# Fitting a minibinder to Membrane steroid-binding protein 2

How does a small helical protein cover an oily, aromatic surface while also satisfying the charged groups around it? Burying nonpolar side chains pays, but stripping water from a charge is costly. That is the problem posed by this site on the cytochrome b5 heme-binding domain of Membrane steroid-binding protein 2 from Arabidopsis thaliana.

Target sequence: EITEEELKLYDGSDSKKPLLMAIKGQIYDVSQSRMFYGPGGPYALFAGKDASRALAKMSFEDQDLTGDISGLGAFELEALQDWEYKFMSKYVKVGTIQ

Starting binder, 65 residues: RPLTRAEAERAMRLAYRYIMAFDRAKAAGEPDDEIRRRLIAELRREVSDPDVFDHVAALFLTFTQ

Computed backbone of the complex, before any changes:
């Protein structure tokens, strides 16, 4: 529905926009958890981005702040799926990345 | 206080383990509140830094509703 570039606009820097985050190309509204994902929060680095690789590896290195999950092992992909289920259960899906 | 990047990574890894443990116990038929009480007590024994503990607990409670 929107591009990765457009998704970056929803990183909490504009208080009139929701906080959005993508997992496996699906976009979730994480505004209810602003203490985690909002500016200054411990997971603010994920806001406005596809965090698939970071969640799979549970890694905050800059190279892992991407939706590219190529090369990940079975355990990392399982962890990503587990996090995906939790986000689906907690947050509202509001779109997809094109 | 803000967590360091390393503390935030650790907190996410700990939360993941405890969330999965909750899901397994729930699938085995244990009531949610009993699981939460047991797992929070275990977490308190595992993590001595109160800021890291609070953060892991917040993640755990957020994702086990």
């Amino acid at each position: 529905e929107i591009t990765e570039e457009e998704l970056k606009l929803y990183d909490g820097s504009d208080s009139k926009k929701p906080l959005l985050m993508a997992i496996k190309g699906q976009i979730y509204d994480v505004s209810q958890s602003r203490m985690f994902y909002g500016p200054g929060g411990p997971y603010a680095l994920f806001a406005g981005k596809d965090a698939s690789r970071a969640l799979a590896k549970m890694s905050f290195e800059d190279q892992d702040l991407t939706g590219d999950i190529s090369g990940l092992g079975a355990f990392e992909l399982e962890a990503l799926q587990d996090w995906e289920y939790k986000f689906m259960s907690k947050y509202v899906k509001v779109g997809t990345i094109q | 206080r803000p967590l360091t990047r390393a503390e935030a990574e650790r907190a996410m890894r700990l939360a993941y383990r405890y969330i999965m443990a909750f899901d397994r116990a729930k699938a085995a038929g244990e009531p949610d509140d009993e699981i939460r009480r047991r797992l929070i007590a275990e977490l308190r024994r595992e993590v001595s830094d109160p800021d890291v503990f609070d953060h892991v607990a917040a993640l755990f409670l957020t994702f086990t509703q």

All structures and outcomes here are computed, and none has been checked by experiment. Each mutant is compared with the parent sequence, meaning the best design so far.

## 1. E9Y

Applied to the parent sequence, E9Y is predicted to disfavor binding. Glu9, on binder helix 1, touches target Ser59 and Phe60 and hydrogen-bonds to the Phe60 backbone. Tyrosine lies against target Met58 and Phe60 without that bond, and binder Arg13 loses its bond to the Met58 backbone. The ring may be disturbing its neighbors.

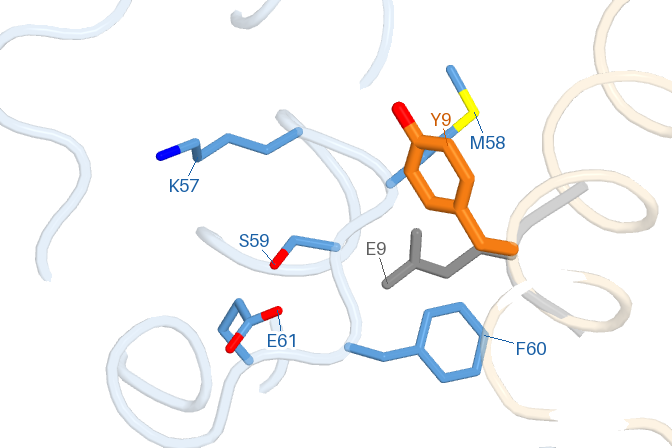
E9Y near target Met58, Ser59 and Phe60, with the old side chain gray, the new one orange and target residues blue. Throughout, dashed lines are the polar contacts of just the one model drawn; the text follows the consensus of the predictions, so the two can differ.

## 2. T62M

My guess from the model is that T62M leaves binding unchanged. On binder helix 3, threonine and methionine both rest against target Phe36 and Lys90, so the longer chain finds no new partner. The parent stays.

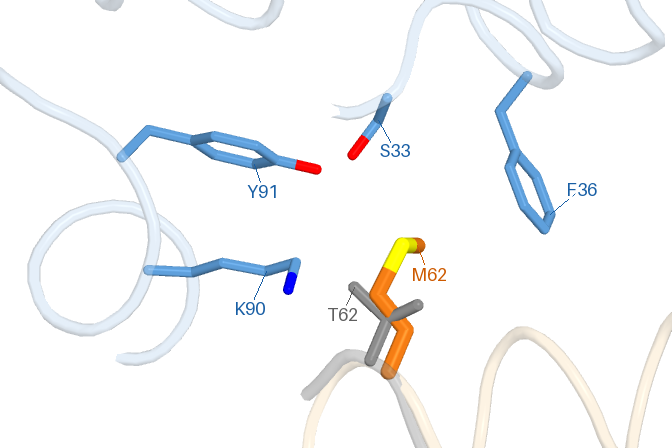
T62M beside target Phe36 and Lys90.

## 3. E9M

Here's my read on E9M: probably no real difference in predicted affinity. Methionine keeps the contacts with target Ser59 and Phe60 but gives up the backbone hydrogen bond. That bond looks dispensable, so its loss alone is unlikely to explain the tyrosine result. Binder Glu9 remains.

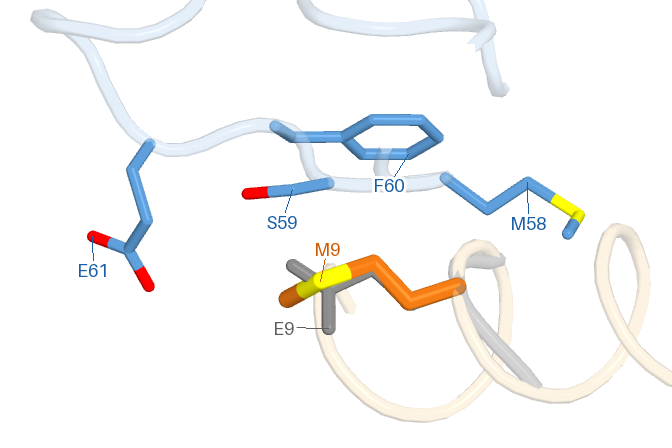
E9M beside target Ser59 and Phe60.

## 4. A8F, E9I, M12V, F63Q

Applied together, A8F, E9I, M12V and F63Q strongly disfavor predicted binding. The mutant cannot be placed reliably on the target. In the parent, binder Met12 and Phe63 each sit among aromatic residues, and both touch target Trp83. Shortening one and making the other polar plausibly undoes that core, though no single swap can be blamed.

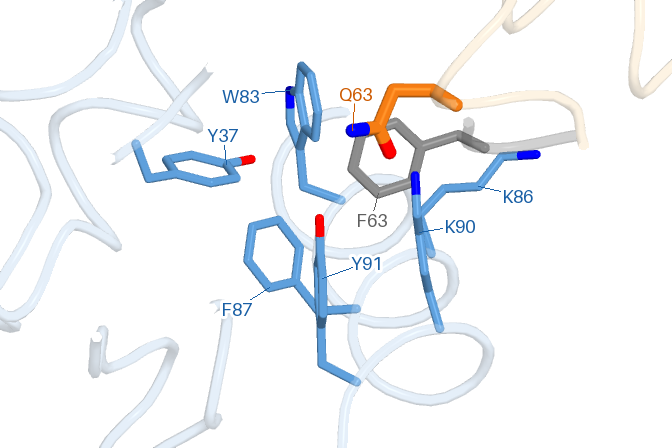
F63Q with target Trp83, Phe87 and Tyr91.

## 5. M12D

I expect M12D to weaken binding greatly. Binder Met12 fills a pocket lined by target Tyr43, Phe46, Leu55, Met58, Phe60 and Trp83. With aspartate there, no dependable binding arrangement emerges. A short, charged side chain would have to shed its water and still leave much of this greasy space empty.

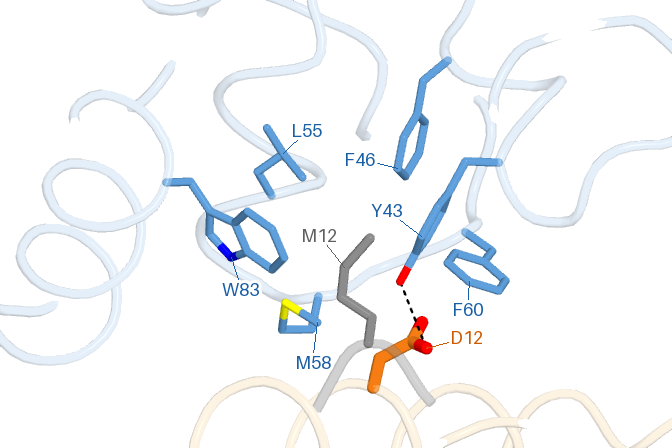
M12D with target Tyr43, Phe46, Leu55 and Trp83.

## 6. A8R, E9R, A58E

My read on A8R, E9R and A58E: modelled affinity is about the same. Binder Ala8 and Glu9 hydrogen-bond to target Tyr43 and Phe60, respectively; the arginines bond instead to the backbone of target Pro42 and Met58. Binder Glu58 touches target Phe36, as alanine did. These positions probably tolerate charge because the side-chain tips can reach water. None of the swaps is kept.

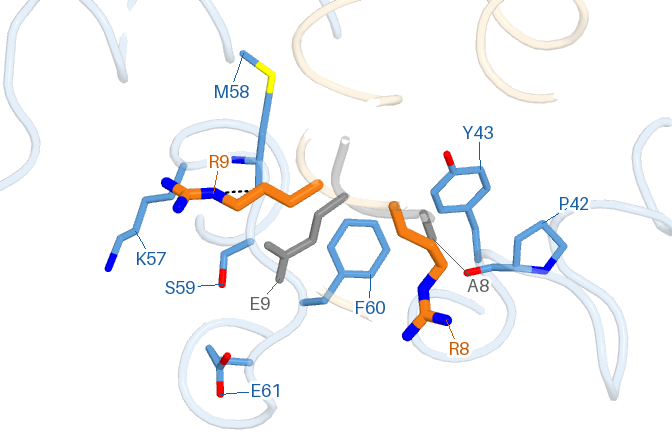
A8R and E9R near target Pro42, Met58 and Phe60.

## 7. M20R

In the parent sequence, M20R is computed to be binding-neutral. This helix 1 position trades packing against target Asp82 for a salt bridge to target Glu78. Exposed ion pairs compete with water, which may explain the even trade. The parent is unchanged.

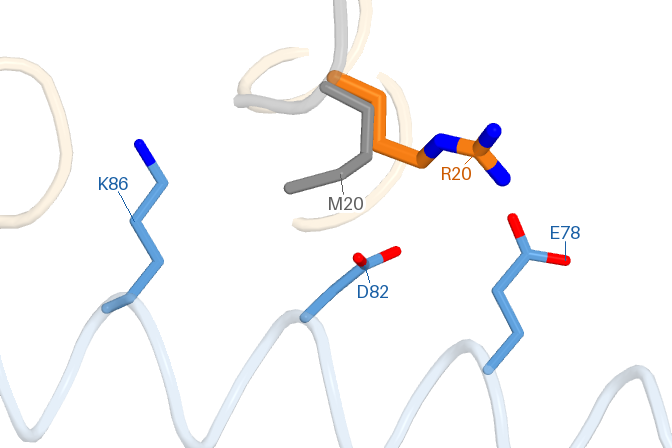
M20R near target Glu78 and Asp82.

## 8. H55Y

Going by the prediction, my guess is that H55Y strengthens binding. On binder helix 3, histidine touches target Pro42 and hydrogen-bonds to target Tyr43. Tyrosine gives up Tyr43 and spreads across target Met35, Phe36 and Pro42, while binder Arg5 gains a salt bridge to target Glu61. Broader nonpolar coverage is a plausible cause, and H55Y is carried forward.

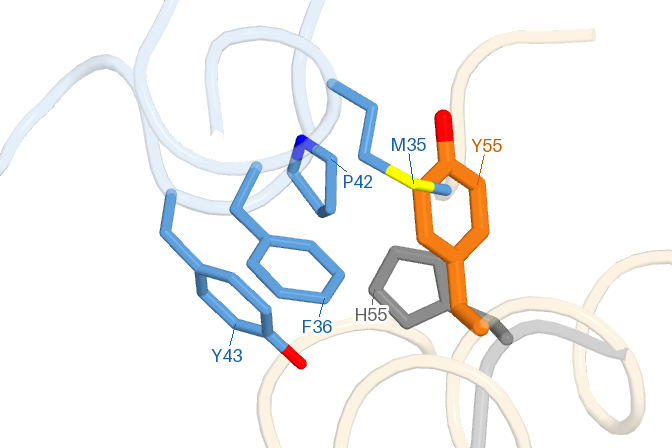
H55Y with target Met35, Phe36, Pro42 and Tyr43.

## 9. M12Y, T62W, F63I

Here's my read on M12Y, T62W and F63I: probably a loss in computed affinity. Binder Tyr12 stays in the pocket and hydrogen-bonds to target Tyr37, while binder Trp62 leaves target Phe36 and bonds to Ser33 and Tyr91. Binder Ile63, however, touches only target Lys86, losing Trp83, Phe87, Lys90 and Tyr91. That lost packing may outweigh the new bonds, although the swaps are not separated.

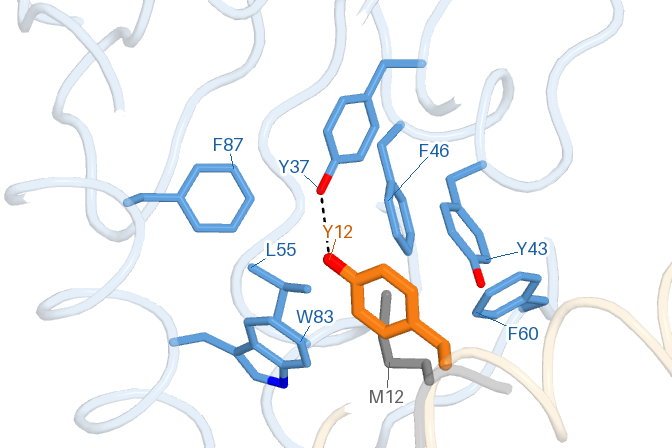
M12Y among target Tyr37, Tyr43, Phe46 and Trp83.

## 10. E9Q, M12F, M20R, Y55N

Applied to the parent sequence, E9Q, M12F, M20R and Y55N are predicted to favor binding. Binder Phe12 meets the same pocket residues as methionine, and Gln9 keeps the bond to the target Phe60 backbone. Binder Arg20 pairs with target Glu78 and Asp82, and binder Asn55 exchanges tyrosine's broad packing for contact and a hydrogen bond with target Tyr43. All four are carried forward, with the credit unassigned.

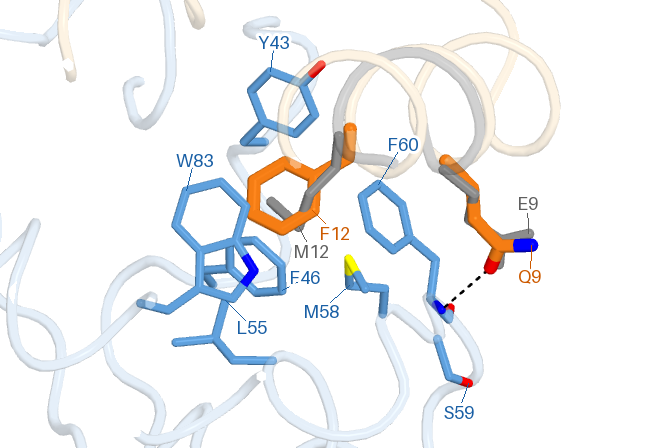
M12F and E9Q with target Tyr43, Phe46, Phe60 and Trp83.

## 11. R1G, A41G, S48G

My guess from the model is that R1G, A41G and S48G strengthen binding. Binder positions 1 and 48 lie in loops and 41 in helix 2, and none holds a lasting contact with the target before or after. The contacts do not explain this gain. All three glycines join the parent.

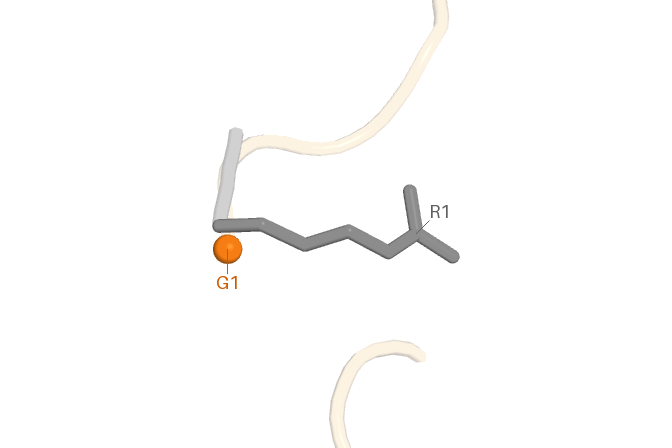
R1G, with no target residue close enough to draw.

## 12. Q9E, F12M, Q65N

My read on Q9E, F12M and Q65N: probably no real change in predicted affinity. Binder Met12 touches the same pocket residues as phenylalanine, and Glu9 keeps the backbone bond despite sitting near the like charge of target Glu61. The binder's last residue loses only a glancing contact with target Lys90. The pocket seems content with either side chain, and the parent stays.

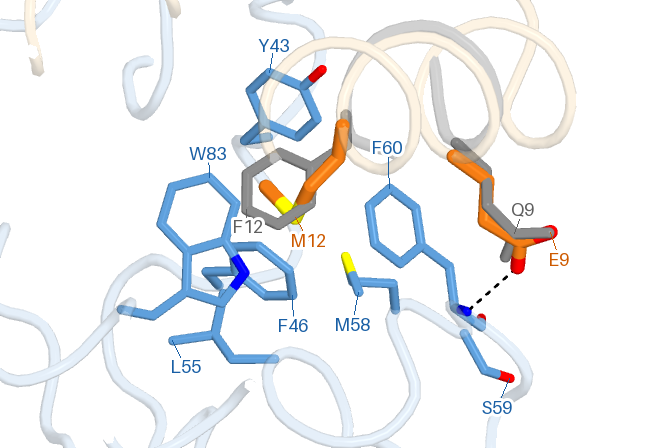
F12M and Q9E with target Met58, Ser59, Phe60 and Trp83.

## 13. Q9E, F12M, R20M

Applied together, Q9E, F12M and R20M are binding-neutral in the model. Binder positions 9 and 12 keep their main contacts, while Met20 drops the salt bridge to target Glu78 and returns to Asp82. Undoing three of mutant 10's swaps at no clear cost hints that Y55N mattered there. Yet binder Asn55 loses its hold on target Tyr43 here, so the contacts leave that unsettled. The parent is retained.

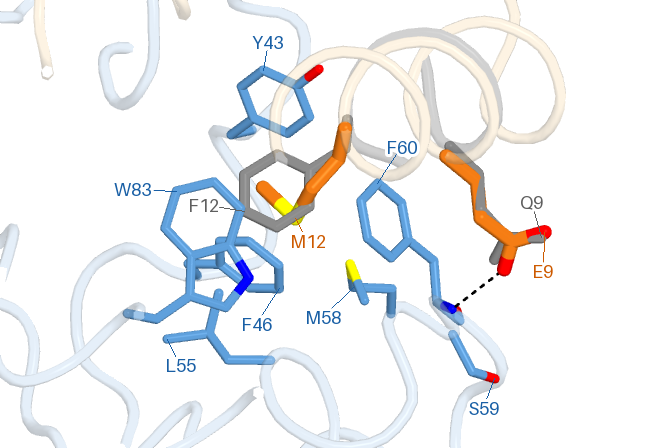
F12M and Q9E with target Tyr43, Phe46, Leu55 and Phe60.

## 14. R13D

I expect R13D to weaken binding. From helix 1, binder Arg13 hydrogen-bonds to the backbone of target Lys57 and Met58. Aspartate still touches Met58 but makes neither bond, probably because it is short and cannot donate to backbone carbonyls.

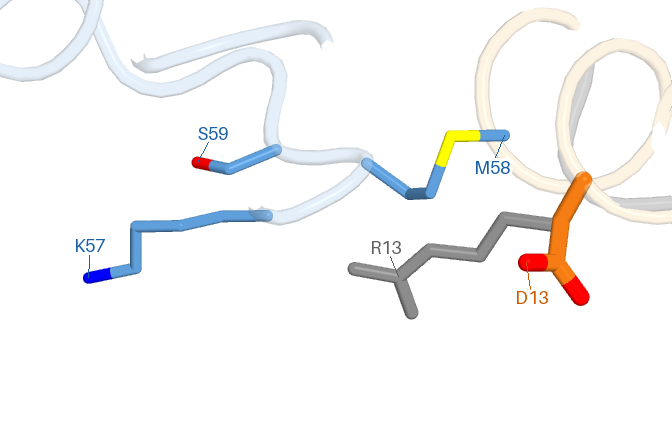
R13D beside target Lys57, Met58 and Ser59.

## 15. Q9S, Y16L, D23W, L59R

Here's my read on Q9S, Y16L, D23W and L59R: probably a large loss in modelled affinity. No trustworthy complex emerges, so only the parent offers clues. There, binder Gln9 bonds to target Phe60, binder Tyr16 lies on target Trp83 and bonds to Asp82, and binder Asp23 pairs with target Lys86. Binder Leu59 sits against target Phe36 and Tyr43, likely an awkward place for a charge. Any of the swaps could contribute.

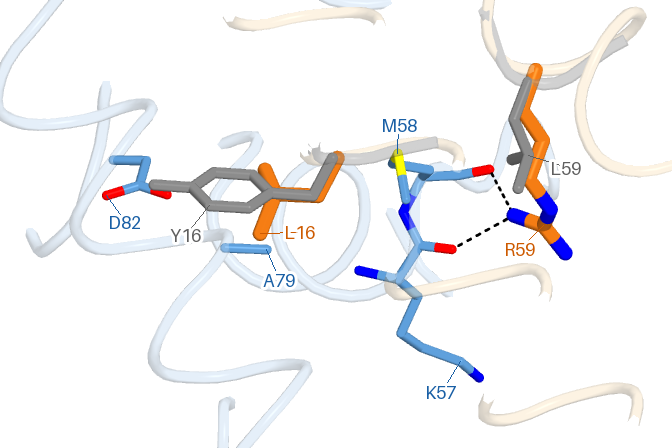
Y16L and L59R, with the old binder laid onto the new pose and target Lys57, Met58, Ala79 and Asp82 drawn.

## 16. R5H, Q9I, N55Q, T62Q

Applied to the parent sequence, R5H, Q9I, N55Q and T62Q are predicted to disfavor binding. Binder His5 lacks arginine's salt bridge to target Asp62, Ile9 loses the bond to target Phe60, and Gln55 only grazes target Tyr43. Binder Gln62 adds hydrogen bonds to target Lys90, apparently too little to compensate. The individual effects are unresolved.

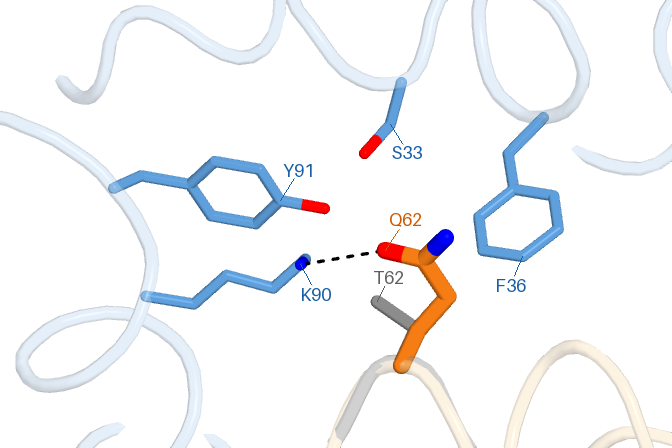
T62Q near target Phe36, Lys90 and Tyr91.

## What this target wants

The best design is mutant 11, predicted to bind far better than the start. It carries R1G, E9Q, M12F, M20R, A41G, S48G and H55N.

Final sequence: GPLTRAEAQRAFRLAYRYIRAFDRAKAAGEPDDEIRRRLIGELRREVGDPDVFDNVAALFLTFTQ

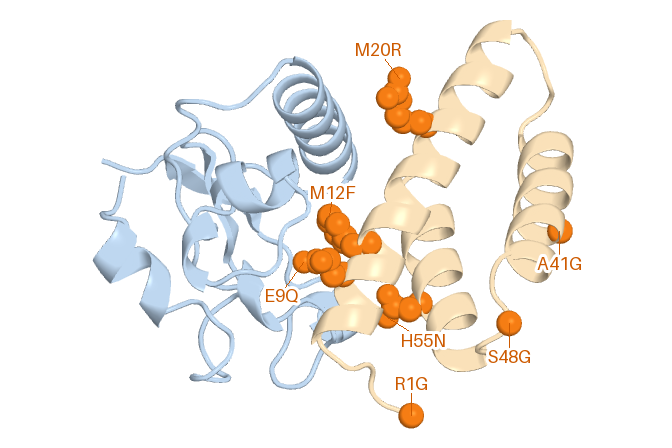
The final complex, with the target pale blue, the binder pale orange and side chains that differ from the start as orange spheres.

The predictions favor a nonpolar core presented by binder helices 1 and 3. Position 12 suits methionine or phenylalanine, filling the pocket around target Phe46 and Trp83. Binder Tyr16, Leu59 and Phe63 cover neighboring aromatic residues and look worth keeping, although the evidence comes from combined swaps.

Around that core, they favor arginine at binder position 13, reaching the target backbone. The best design also pairs binder Arg5 with target Asp62 and binder Asp23 with target Lys86. At binder position 55, tyrosine improves on histidine, and asparagine appears in the best design. Positions 9, 20 and 62 are more forgiving, and an extra hydrogen bond or salt bridge does not guarantee a predicted gain.

The predictions argue against aspartate at binder position 12 or 13, tyrosine at 9 and, less certainly, removing the aromatic ring at 63.